Reshaping an antibody against a Bacillales DUF2019 protein

The binder covers a largely helical surface of a DUF2019 domain-containing protein from Bacillales, where aromatic and aliphatic side chains lie among acidic and polar ones. The binder is an antibody Fv with a heavy chain (HC) and a light chain (LC).

Target sequence: MKNDELIEEYVSLIIEQGKAFEDANDKLNNKLDSRAEKIFEKISKSNQLKKMIMYLNHENDYVKFAVASKVYSFEPELSKEALKKVADGDSLLKMVVEITLNEINN

Starting antibody: VH: QVQLVESGGGVVQPGRSLRLSCAASGFTFSRNGFHWVRQAPGKGLEWVALIRNDGSNKYYADSVKGRFTISRDNSKNTVYLQVNTLRAEDTALYYCARDPGFGGVSIQLLLPYWGQGTLVTVSS VL: QSVLTQPPSVSAAPGQMVTISCSGSSSIFGSSSVSWYQHLPGTAPKLLIYDDKKRRSGIPDRFSGSKSGTSVTLGITGLQTGDEADYYCGTYDRSLNKGVFGGGTKLTVL

Folding the sequences together gives this model.
């Protein structure tokens, strides 16, 4: 699978996982999480983490959160900005993000 | 399949200690938070402790703070609860519960997966 | 004492409806949502409702949640004898990062 296709597969899995999370479909959530992490390992091993930075501006809040978690160590300010947009939204995820921001900011 | 198996319970005298274990399988352990929840005989559920996926953010109920320590070993896919200075009121069935959240962080007491529990009896 | 208050028991006949209330302070309910658990003896608790009123996947729609002010309510319609259980509300105090359960409600199906 080409490298750009790996990131798009990751994003697609995260969007689907977000829906499973909102539906409390815990079996599907777990399966999708495992698949997404395997794809992320391939992205990381191919040295493409920096290409994920552009997905901090993705329209889907779950993609913003997932990508922010992966790139935070080298793009903390852009990641915080993306997380704040999720926290200002109406998704179930906004509450997860509020806790996450509190724990990283103190 | 997601499984959580608690162990380490038993009958002990007041003032003694136990180490409870929760062996986990069927998911990416390091991406999940975990809770301990207990139920004393004839009582309701009582939340006891939480450990985040990072292992360093830990939280406790006031009733156990200073006596209990939650920890995790990601290499063994195991969560621990060190229960020290046990009192009669600590007698309970102790459940381990997985907090899947999203990215290992939960916003509510959202616990879809539980073990079957391990019994701690504090008796003289 | 639990900071979440539930009636200790409720009862109704098969086919009827019950509601189970869970009340708390405005400080807890202003920042946190409620989950509902069914606990049958000899089994682990089972998550039914999250985010005050959303059903977990696979839970029948005769289970419902609602919220009004500092109170949330679990509704069960079409009662079956298998619904006889203890029911707990639970919330997460996000400011303290602590979980809290209500005292529980024993449902008897007569």
């Amino acid at each position: 699978m080409k490298n750009d296709e790996l990131i798009e597969e990751y994003v697609s899995l995260i969007i689907e996982q977000g829906k499973a999370f909102e539906d409390a479909n815990d079996k599907l959530n777990n399966k999708l999480d495992s698949r997404a992490e395997k794809i992320f390992e391939k992205i990381s091993k191919s040295n493409q983490l920096k290409k994920m930075i552009m997905y901090l501006n993705h329209e889907n809040d779950y993609v913003k959160f997932a990508v922010a978690s992966k790139v935070y160590s080298f793009e903390p300010e852009l990641s915080k900005e993306a997380l704040k947009k999720v926290a200002d939204g109406d998704s179930l995820l906004k509450m997860v993000v509020e806790i996450t921001l509190n724990e990283i900011n103190n | 399949q997601v499984q959580l198996v608690e162990s380490g319970g038993g009958v002990v005298q007041p003032g003694r200690s136990l180490r409870l274990s929760c062996a986990a399988s069927g998911f990416t352990f390091s991406r999940n938070g975990f809770h301990w929840v207990r139920q004393a005989p004839g009582k309701g559920l009582e939340w006891v402790a939480l450990i985040r996926n990072d292992g360093s953010n830990k939280y406790y109920a006031d009733s156990v703070k200073g006596r209990f320590t939650i920890s995790r070993d990601n290499s063994k896919n195991t969560v621990y609860l060190q229960v020290n200075t046990l009192r009669a009121e600590d007698t309970a069935l102790y459940y381990c519960a997985r907090d899947p959240g999203f990215g290992g962080v939960s916003i509510q007491l959202l616990l879809p997966y539980w073990g079957q529990g391990t019994l701690v009896t504090v008796s003289s | 004492q639990s900071v979440l208050t539930q009636p200790p028991s409720v009862s109704a006949a098969p086919g009827q409806m019950v509601t189970i209330s869970c009340s708390g302070s405005s400080s807890i309910f202003g920042s946190s949502s409620v989950s509902w658990y069914q606990h049958l003896p000899g089994t682990a608790p089972k998550l039914l409702i999250y985010d005050d009123k959303k059903r977990r996947s696979g839970i029948p729609d005769r289970f419902s949640g609602s919220k009004s002010g500092t109170s949330v309510t679990l509704g069960i319609t079409g009662l079956q004898t298998g619904d006889e259980a203890d029911y707990y509300c639970g919330t997460y105090d996000r400011s303290l990062n602590k979980g809290v359960f209500g005292g529980g409600t024993k449902l008897t199906v007569l």

All structures and outcomes here come from comparing computed models of the complex, and none is measured. Numbering is sequential along each chain and follows no antibody scheme. Binder positions carry HC or LC, and unprefixed residues belong to the target. Each variant is built on the template, the best design so far.

Problem: HC Phe102, in CDR-H3, rests against Gln17, Phe21, Tyr62, Phe65 and Leu93, and HC Tyr113 against Asp26. What do HC p.Phe102Ile and HC p.Tyr113Trp do?

Solution: They are predicted to impair binding, and the template stays. The complex cannot be modelled reliably, so contacts offer no explanation.

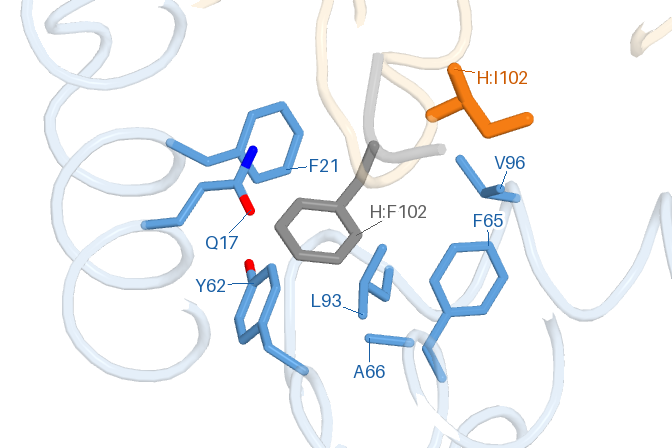
HC p.Phe102Ile near Phe21, Tyr62 and Phe65, with the old side chain gray, the new one orange and target residues blue. Each close-up shows one of several predicted models, with close polar atoms joined by dashes; only those that persist from model to model count as bonds in the text.

Problem: HC Pro100, in CDR-H3, has no stable target contact. What follows from HC p.Pro100Tyr?

Solution: Predicted binding is stronger, and this becomes the template. The tyrosine lies against Phe21, Ala24, Asp26 and Asn29, hydrogen-bonding to Asn29 and the backbone of Ala20 and Phe21. Filling this unused space probably outweighs the contact LC Tyr50 loses with Asp23.

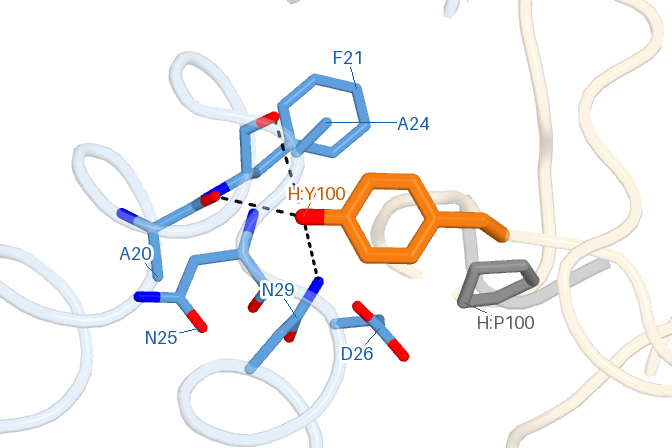
HC p.Pro100Tyr beside Ala20, Phe21, Ala24 and Asn29.

Problem: Neither HC Leu110 in CDR-H3 nor LC Asn97 in CDR-L3 touches the target consistently. How do HC p.Leu110Tyr and LC p.Asn97Gln fare?

Solution: The pair is predicted to improve binding and is kept. The tyrosine hydrogen-bonds to the Ala24 backbone, while the glutamine grazes Ile99. That bond, impossible for a leucine side chain, may explain the gain, though neither substitution is tested alone.

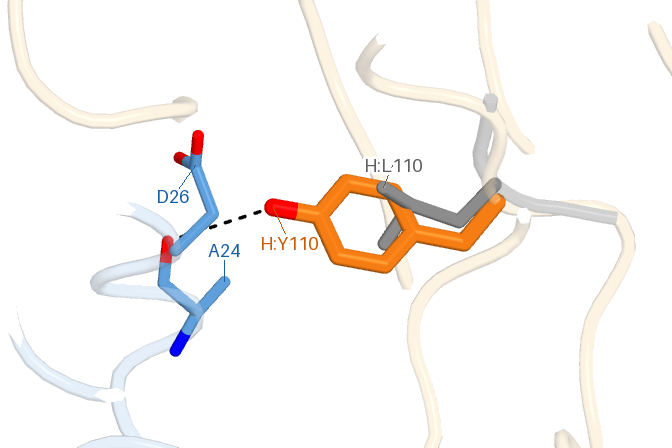
HC p.Leu110Tyr with Ala24 and Asp26.

Problem: In CDR-H3, HC Ser106 brushes Ile99 and HC Gln108 has no regular partner. What happens with HC p.Ser106Ala and HC p.Gln108Pro?

Solution: Predicted binding is weaker, so both are dropped. The alanine still brushes Ile99 and the proline meets Met95, but HC Pro112 leaves Asp26. Proline may constrain the loop unfavorably.

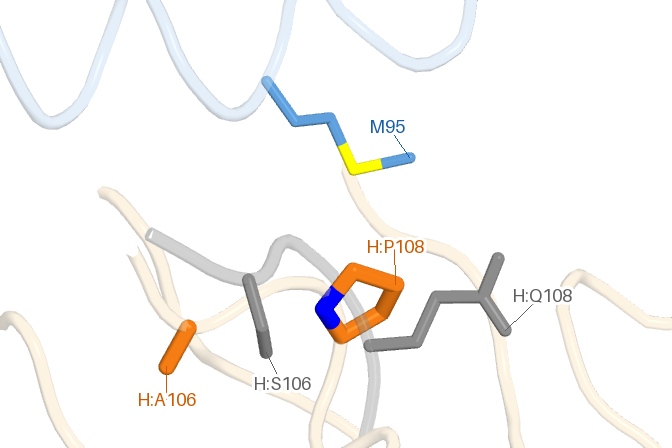
HC p.Gln108Pro and HC p.Ser106Ala, shown with Met95.

Problem: HC Gly103 in CDR-H3 skims Phe65, while LC Arg94 in CDR-L3 contacts Met95 and forms a salt bridge with Glu98. What comes of HC p.Gly103Leu with LC p.Arg94Ser?

Solution: This variant is predicted to impair binding and is set aside. The leucine reaches Phe65 and Ala66, but the serine holds no contact. Packing of HC Arg52 against Glu103 and HC Ile107 against Leu92 also disappears, and the losses plausibly exceed the gain.

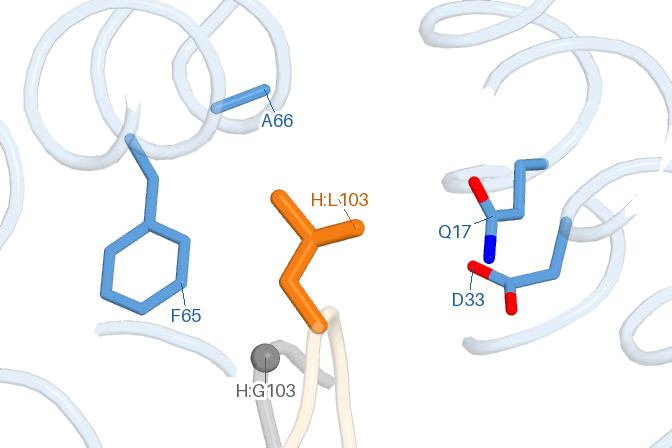
HC p.Gly103Leu among Gln17, Asp33, Phe65 and Ala66.

Problem: HC Gly101 lightly touches Phe21 and Asn29, as HC Gly103 does Phe65. What is the effect of HC p.Gly101Ser and HC p.Gly103Gln?

Solution: Predicted binding is about the same, and the template stands. The serine makes a backbone hydrogen bond with Asn29, and the glutamine bonds to Gln17 and Asp33. Lost packing between HC Arg52 and Glu103 may offset these additions.

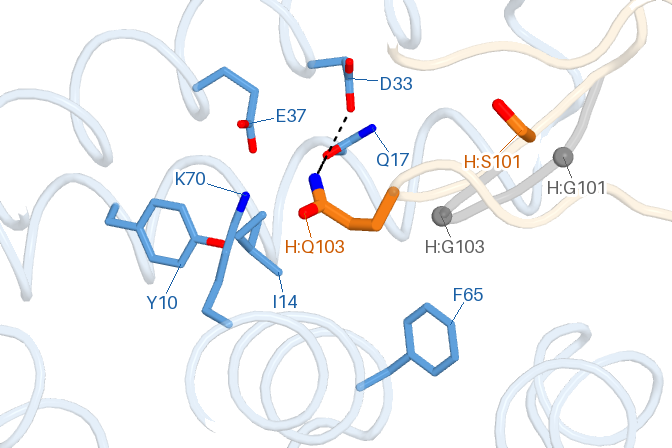
HC p.Gly103Gln and HC p.Gly101Ser with Gln17, Asp33 and Phe65.

Problem: HC Thr28, in CDR-H1, just reaches Asp33 and Ser34. What does HC p.Thr28Ser change?

Solution: Predicted binding is essentially unchanged, so threonine stays. Serine still grazes Asp33, and the missing methyl group seems unimportant at this edge.

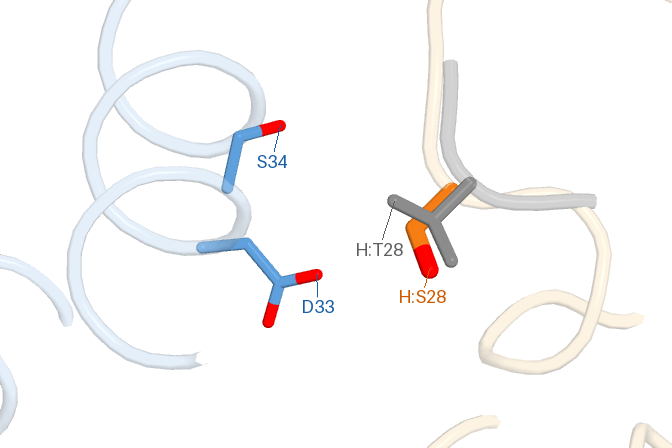
HC p.Thr28Ser beside Asp33 and Ser34.

Problem: HC Asn32 in CDR-H1 lacks a stable contact, HC Gly103 skims Phe65, HC Val105 sits against Val96 and Ile99, and LC Lys54 in CDR-L2 brushes Glu22. What about combining HC p.Asn32His, HC p.Gly103Gln, HC p.Val105Ala and LC p.Lys54Arg?

Solution: Together they are predicted to improve binding, and all enter the template. The glutamine bonds to Gln17 and Asp33 and contacts Ile14, Phe65 and Ala66, while the alanine meets Phe65 and Val96. The histidine and arginine add no contacts, and some packing against Glu37 and Glu103 is lost. Since the same glutamine brought no net gain earlier, it may need the smaller alanine nearby.

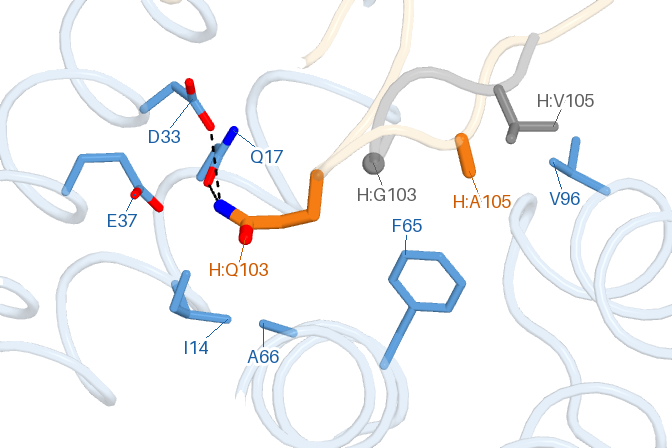
HC p.Gly103Gln and HC p.Val105Ala with Gln17, Asp33, Phe65 and Val96.

Problem: HC Phe27 in CDR-H1 grazes Asn30, HC Gly101 has a backbone bond with Asn29, and framework LC Tyr50 meets Ala24. HC Phe102 fills a pocket of Gln17, Gly18, Phe21, Tyr62, Phe65 and Leu93. How do HC p.Phe27Leu, HC p.Gly101Leu, HC p.Phe102Leu and LC p.Tyr50Phe fare?

Solution: Predicted binding is much weaker, and none is kept. HC Leu102 retains only Phe65 and Leu93, HC Leu101 trades Asn29 for Phe21, and HC Gln103 loses its hydrogen bonds. The other substituted positions keep their contacts. A disturbed CDR-H3 probably costs more than new peripheral contacts with Glu22, Glu37 and Glu103 return.

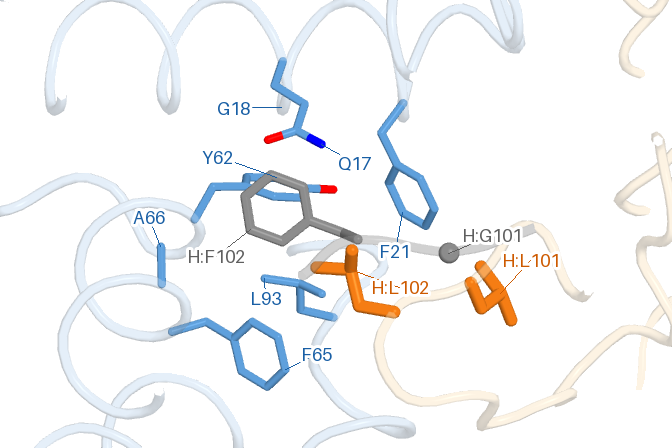
HC p.Phe102Leu and HC p.Gly101Leu with Phe21, Tyr62, Phe65 and Leu93.

Problem: With HC Gly101 bonded to Asn29 and HC Phe102 in its pocket, what do HC p.Gly101Tyr and HC p.Phe102Leu do?

Solution: They are predicted to impair binding severely and are discarded. No dependable arrangement of the complex emerges, so crowding by tyrosine or underfilling by leucine remains conjecture.

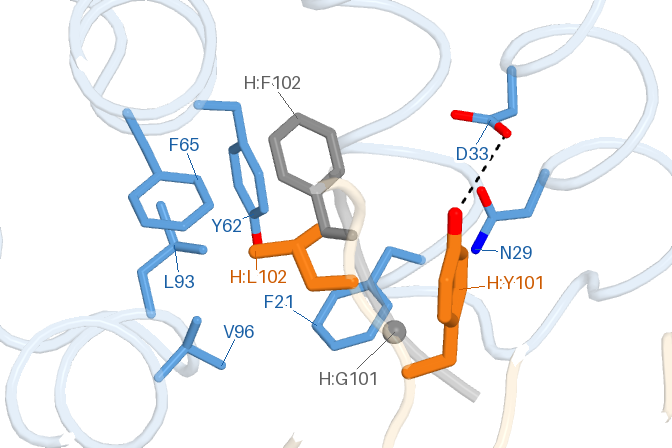
HC p.Phe102Leu and HC p.Gly101Tyr with Phe21, Asn29 and Phe65.

Problem: HC Gly101 bonds to Asn29, and HC Ile107, further along CDR-H3, touches Phe21. What results from HC p.Gly101Ser and HC p.Ile107Leu?

Solution: Stronger predicted binding makes this the template. The serine keeps the backbone bond, and the leucine spans Phe21, Leu92 and Val96. HC His32 now bonds to Asn30, which HC Arg98 leaves for a salt bridge with Asp26. HC Arg31 regains packing against Glu37, while HC Gln103 leaves Phe65 and Ala66. Leucine's different branching may suit this nonpolar patch, although its share is not isolated.

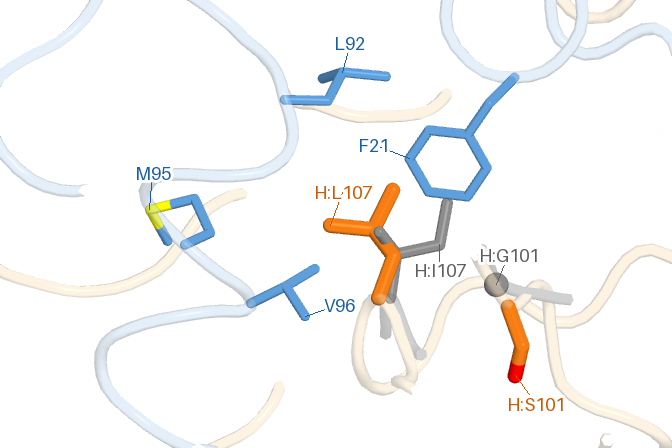
HC p.Ile107Leu and HC p.Gly101Ser with Phe21, Leu92 and Val96.

Problem: HC Asn57 in CDR-H2 contacts Glu103, and LC Arg94 lies along Ile99 and Glu98, pairing with the latter's charge. What follows from HC p.Asn57Phe and LC p.Arg94Ile?

Solution: The variant is predicted to improve binding and is carried forward. The phenylalanine stays against Glu103, the isoleucine covers Met95, Glu98, Ile99 and Asn102, and LC Gln97 gains a hydrogen bond to Asn102. Broader packing along this helix may more than replace the salt bridge.

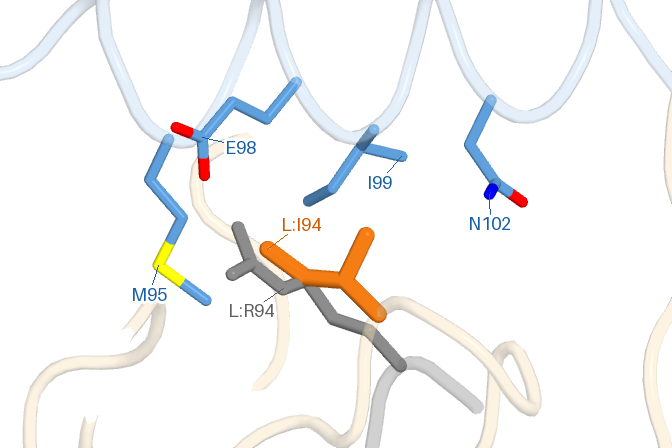
LC p.Arg94Ile with Met95, Glu98, Ile99 and Asn102.

Problem: HC Ala105 contacts Phe65, and LC Tyr92 in CDR-L3 contacts Met95 and Ile99. HC Tyr110 now only grazes Ala24, as LC Ser31 in CDR-L1 does Met95 and Glu98. What about HC p.Ala105Arg, HC p.Tyr110Arg, LC p.Ser31Trp and LC p.Tyr92Phe?

Solution: Predicted binding is far weaker, leaving the template in place. HC Arg105 meets Phe65 and Val96, HC Arg110 skims Phe21 and Leu92, and the tryptophan adds no contact. LC Phe92 loses Met95, and LC Gln97 its bond to Asn102. Placing charges beside nonpolar residues is one likely cost.

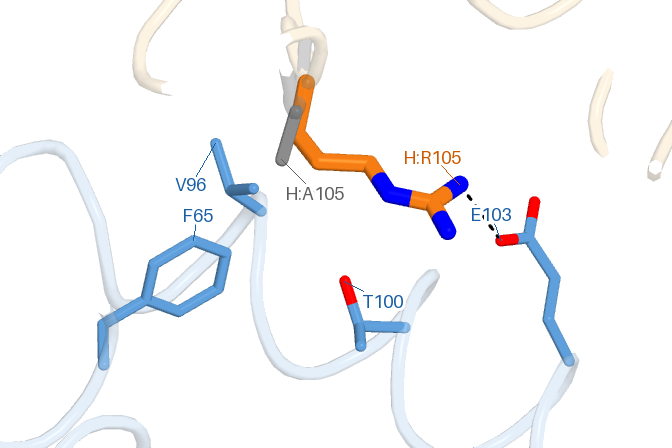
HC p.Ala105Arg with Phe65, Val96, Thr100 and Glu103.

Problem: HC Tyr100 lies against Phe21, Ala24 and Asp26 and bonds to the backbone of Ala20, Phe21 and Asn25. HC Ser101 bonds to Asn29. What do HC p.Tyr100Met and HC p.Ser101Ala change?

Solution: Predicted binding holds roughly level, and neither is adopted. Methionine retains Phe21 and Ala24, and alanine keeps the backbone bond. LC Tyr50 gains a bond to the Glu22 backbone, while LC Ile94 leaves Met95. Filling the space at HC 100 may matter more than tyrosine's hydrogen bonds.

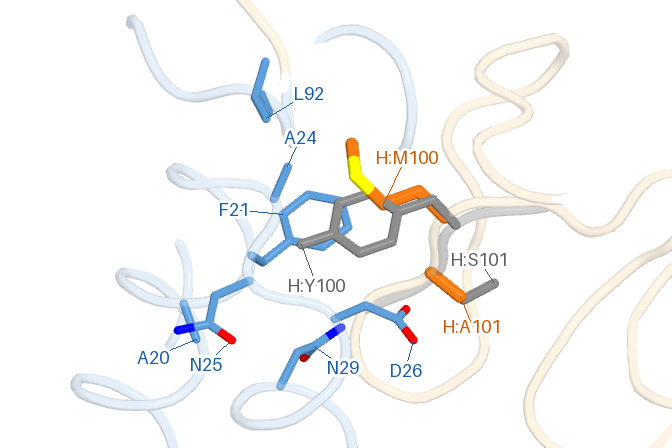
HC p.Tyr100Met and HC p.Ser101Ala with Phe21, Ala24 and Asn29.

Problem: HC Phe102 sits among Gln17, Phe21, Tyr62, Phe65 and Leu93. How does HC p.Phe102Trp fare alone?

Solution: It is predicted to impair binding greatly, so phenylalanine stays. Tryptophan adds Ile14, Gly18 and Ala66 but loses Leu93. HC Gln103 gives up Ile14 and its Asp33 bond, and LC Ile94 loses Met95. The larger ring appears to crowd the neighboring glutamine.

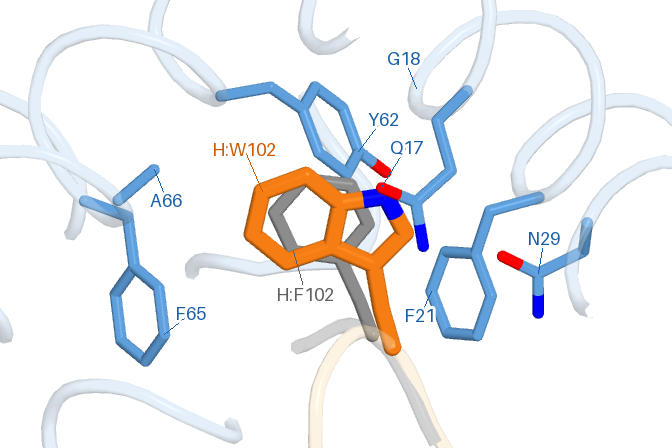
HC p.Phe102Trp among Gln17, Phe21, Tyr62 and Phe65.

Problem: HC Arg98 pairs with Asp26, HC Phe102 occupies its pocket, LC Asp51 in CDR-L2 touches Leu92, and LC Ile94 covers Met95, Glu98, Ile99 and Asn102. What comes of HC p.Arg98Lys, HC p.Phe102Trp, LC p.Asp51Glu and LC p.Ile94Met?

Solution: Much weaker predicted binding leaves the template unchanged. The lysine and glutamate preserve their contacts, but the methionine keeps only Glu98 and Ile99. Tryptophan bonds to Gln17 and takes over Ile14 from HC Gln103, while HC His32 loses Asn30. Given its effect alone, tryptophan is the likeliest cause.

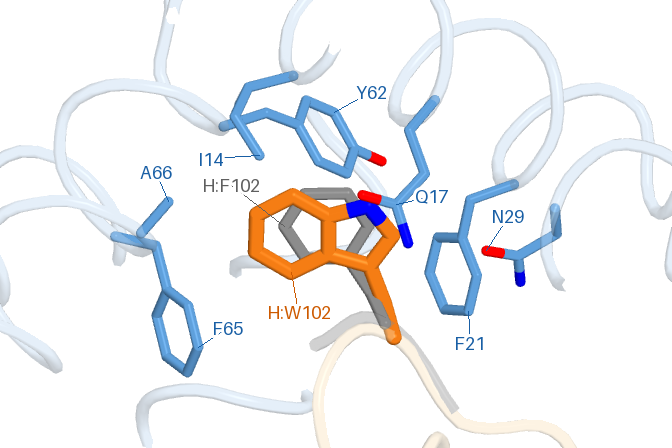
HC p.Phe102Trp with Ile14, Gln17, Phe21 and Phe65.

The best design is the template completed by HC p.Asn57Phe and LC p.Arg94Ile. It also carries HC His32, HC Tyr100, HC Ser101, HC Gln103, HC Ala105, HC Leu107, HC Tyr110, LC Arg54 and LC Gln97. Its interface is modelled confidently, and its predicted binding is far stronger than the starting antibody's.

Final sequence: VH: QVQLVESGGGVVQPGRSLRLSCAASGFTFSRHGFHWVRQAPGKGLEWVALIRNDGSFKYYADSVKGRFTISRDNSKNTVYLQVNTLRAEDTALYYCARDYSFQGASLQLYLPYWGQGTLVTVSS VL: QSVLTQPPSVSAAPGQMVTISCSGSSSIFGSSSVSWYQHLPGTAPKLLIYDDKRRRSGIPDRFSGSKSGTSVTLGITGLQTGDEADYYCGTYDISLQKGVFGGGTKLTVL

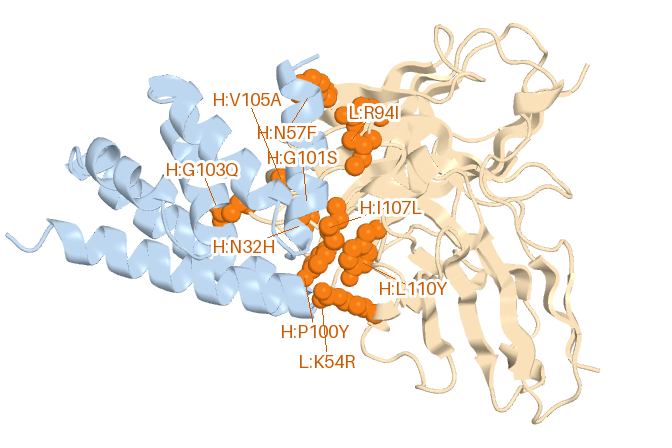
The final complex, with the target pale blue, the binder pale orange and side chains that differ from the start as orange spheres.

The predictions favor a CDR-H3 fitted closely around Phe21 and Phe65, with phenylalanine at HC 102 and a substantial side chain, tyrosine or perhaps methionine, at HC 100. On the less direct evidence of combined substitutions, they favor small residues at HC 101 and HC 105, glutamine at HC 103 reaching Gln17 and Asp33, leucine at HC 107 against Leu92 and Val96, and isoleucine at LC 94 over Met95 and Ile99. Around this core, modelled arginines pair with Glu22, Asp26, Asp33, Glu37 and Glu103.

The clearest thing to avoid is replacing HC Phe102, since every variant that does so has weaker predicted binding. Bulk at HC 101, proline at HC 108 and arginine at HC 105 or HC 110 are also suspect, though each appears only alongside other substitutions.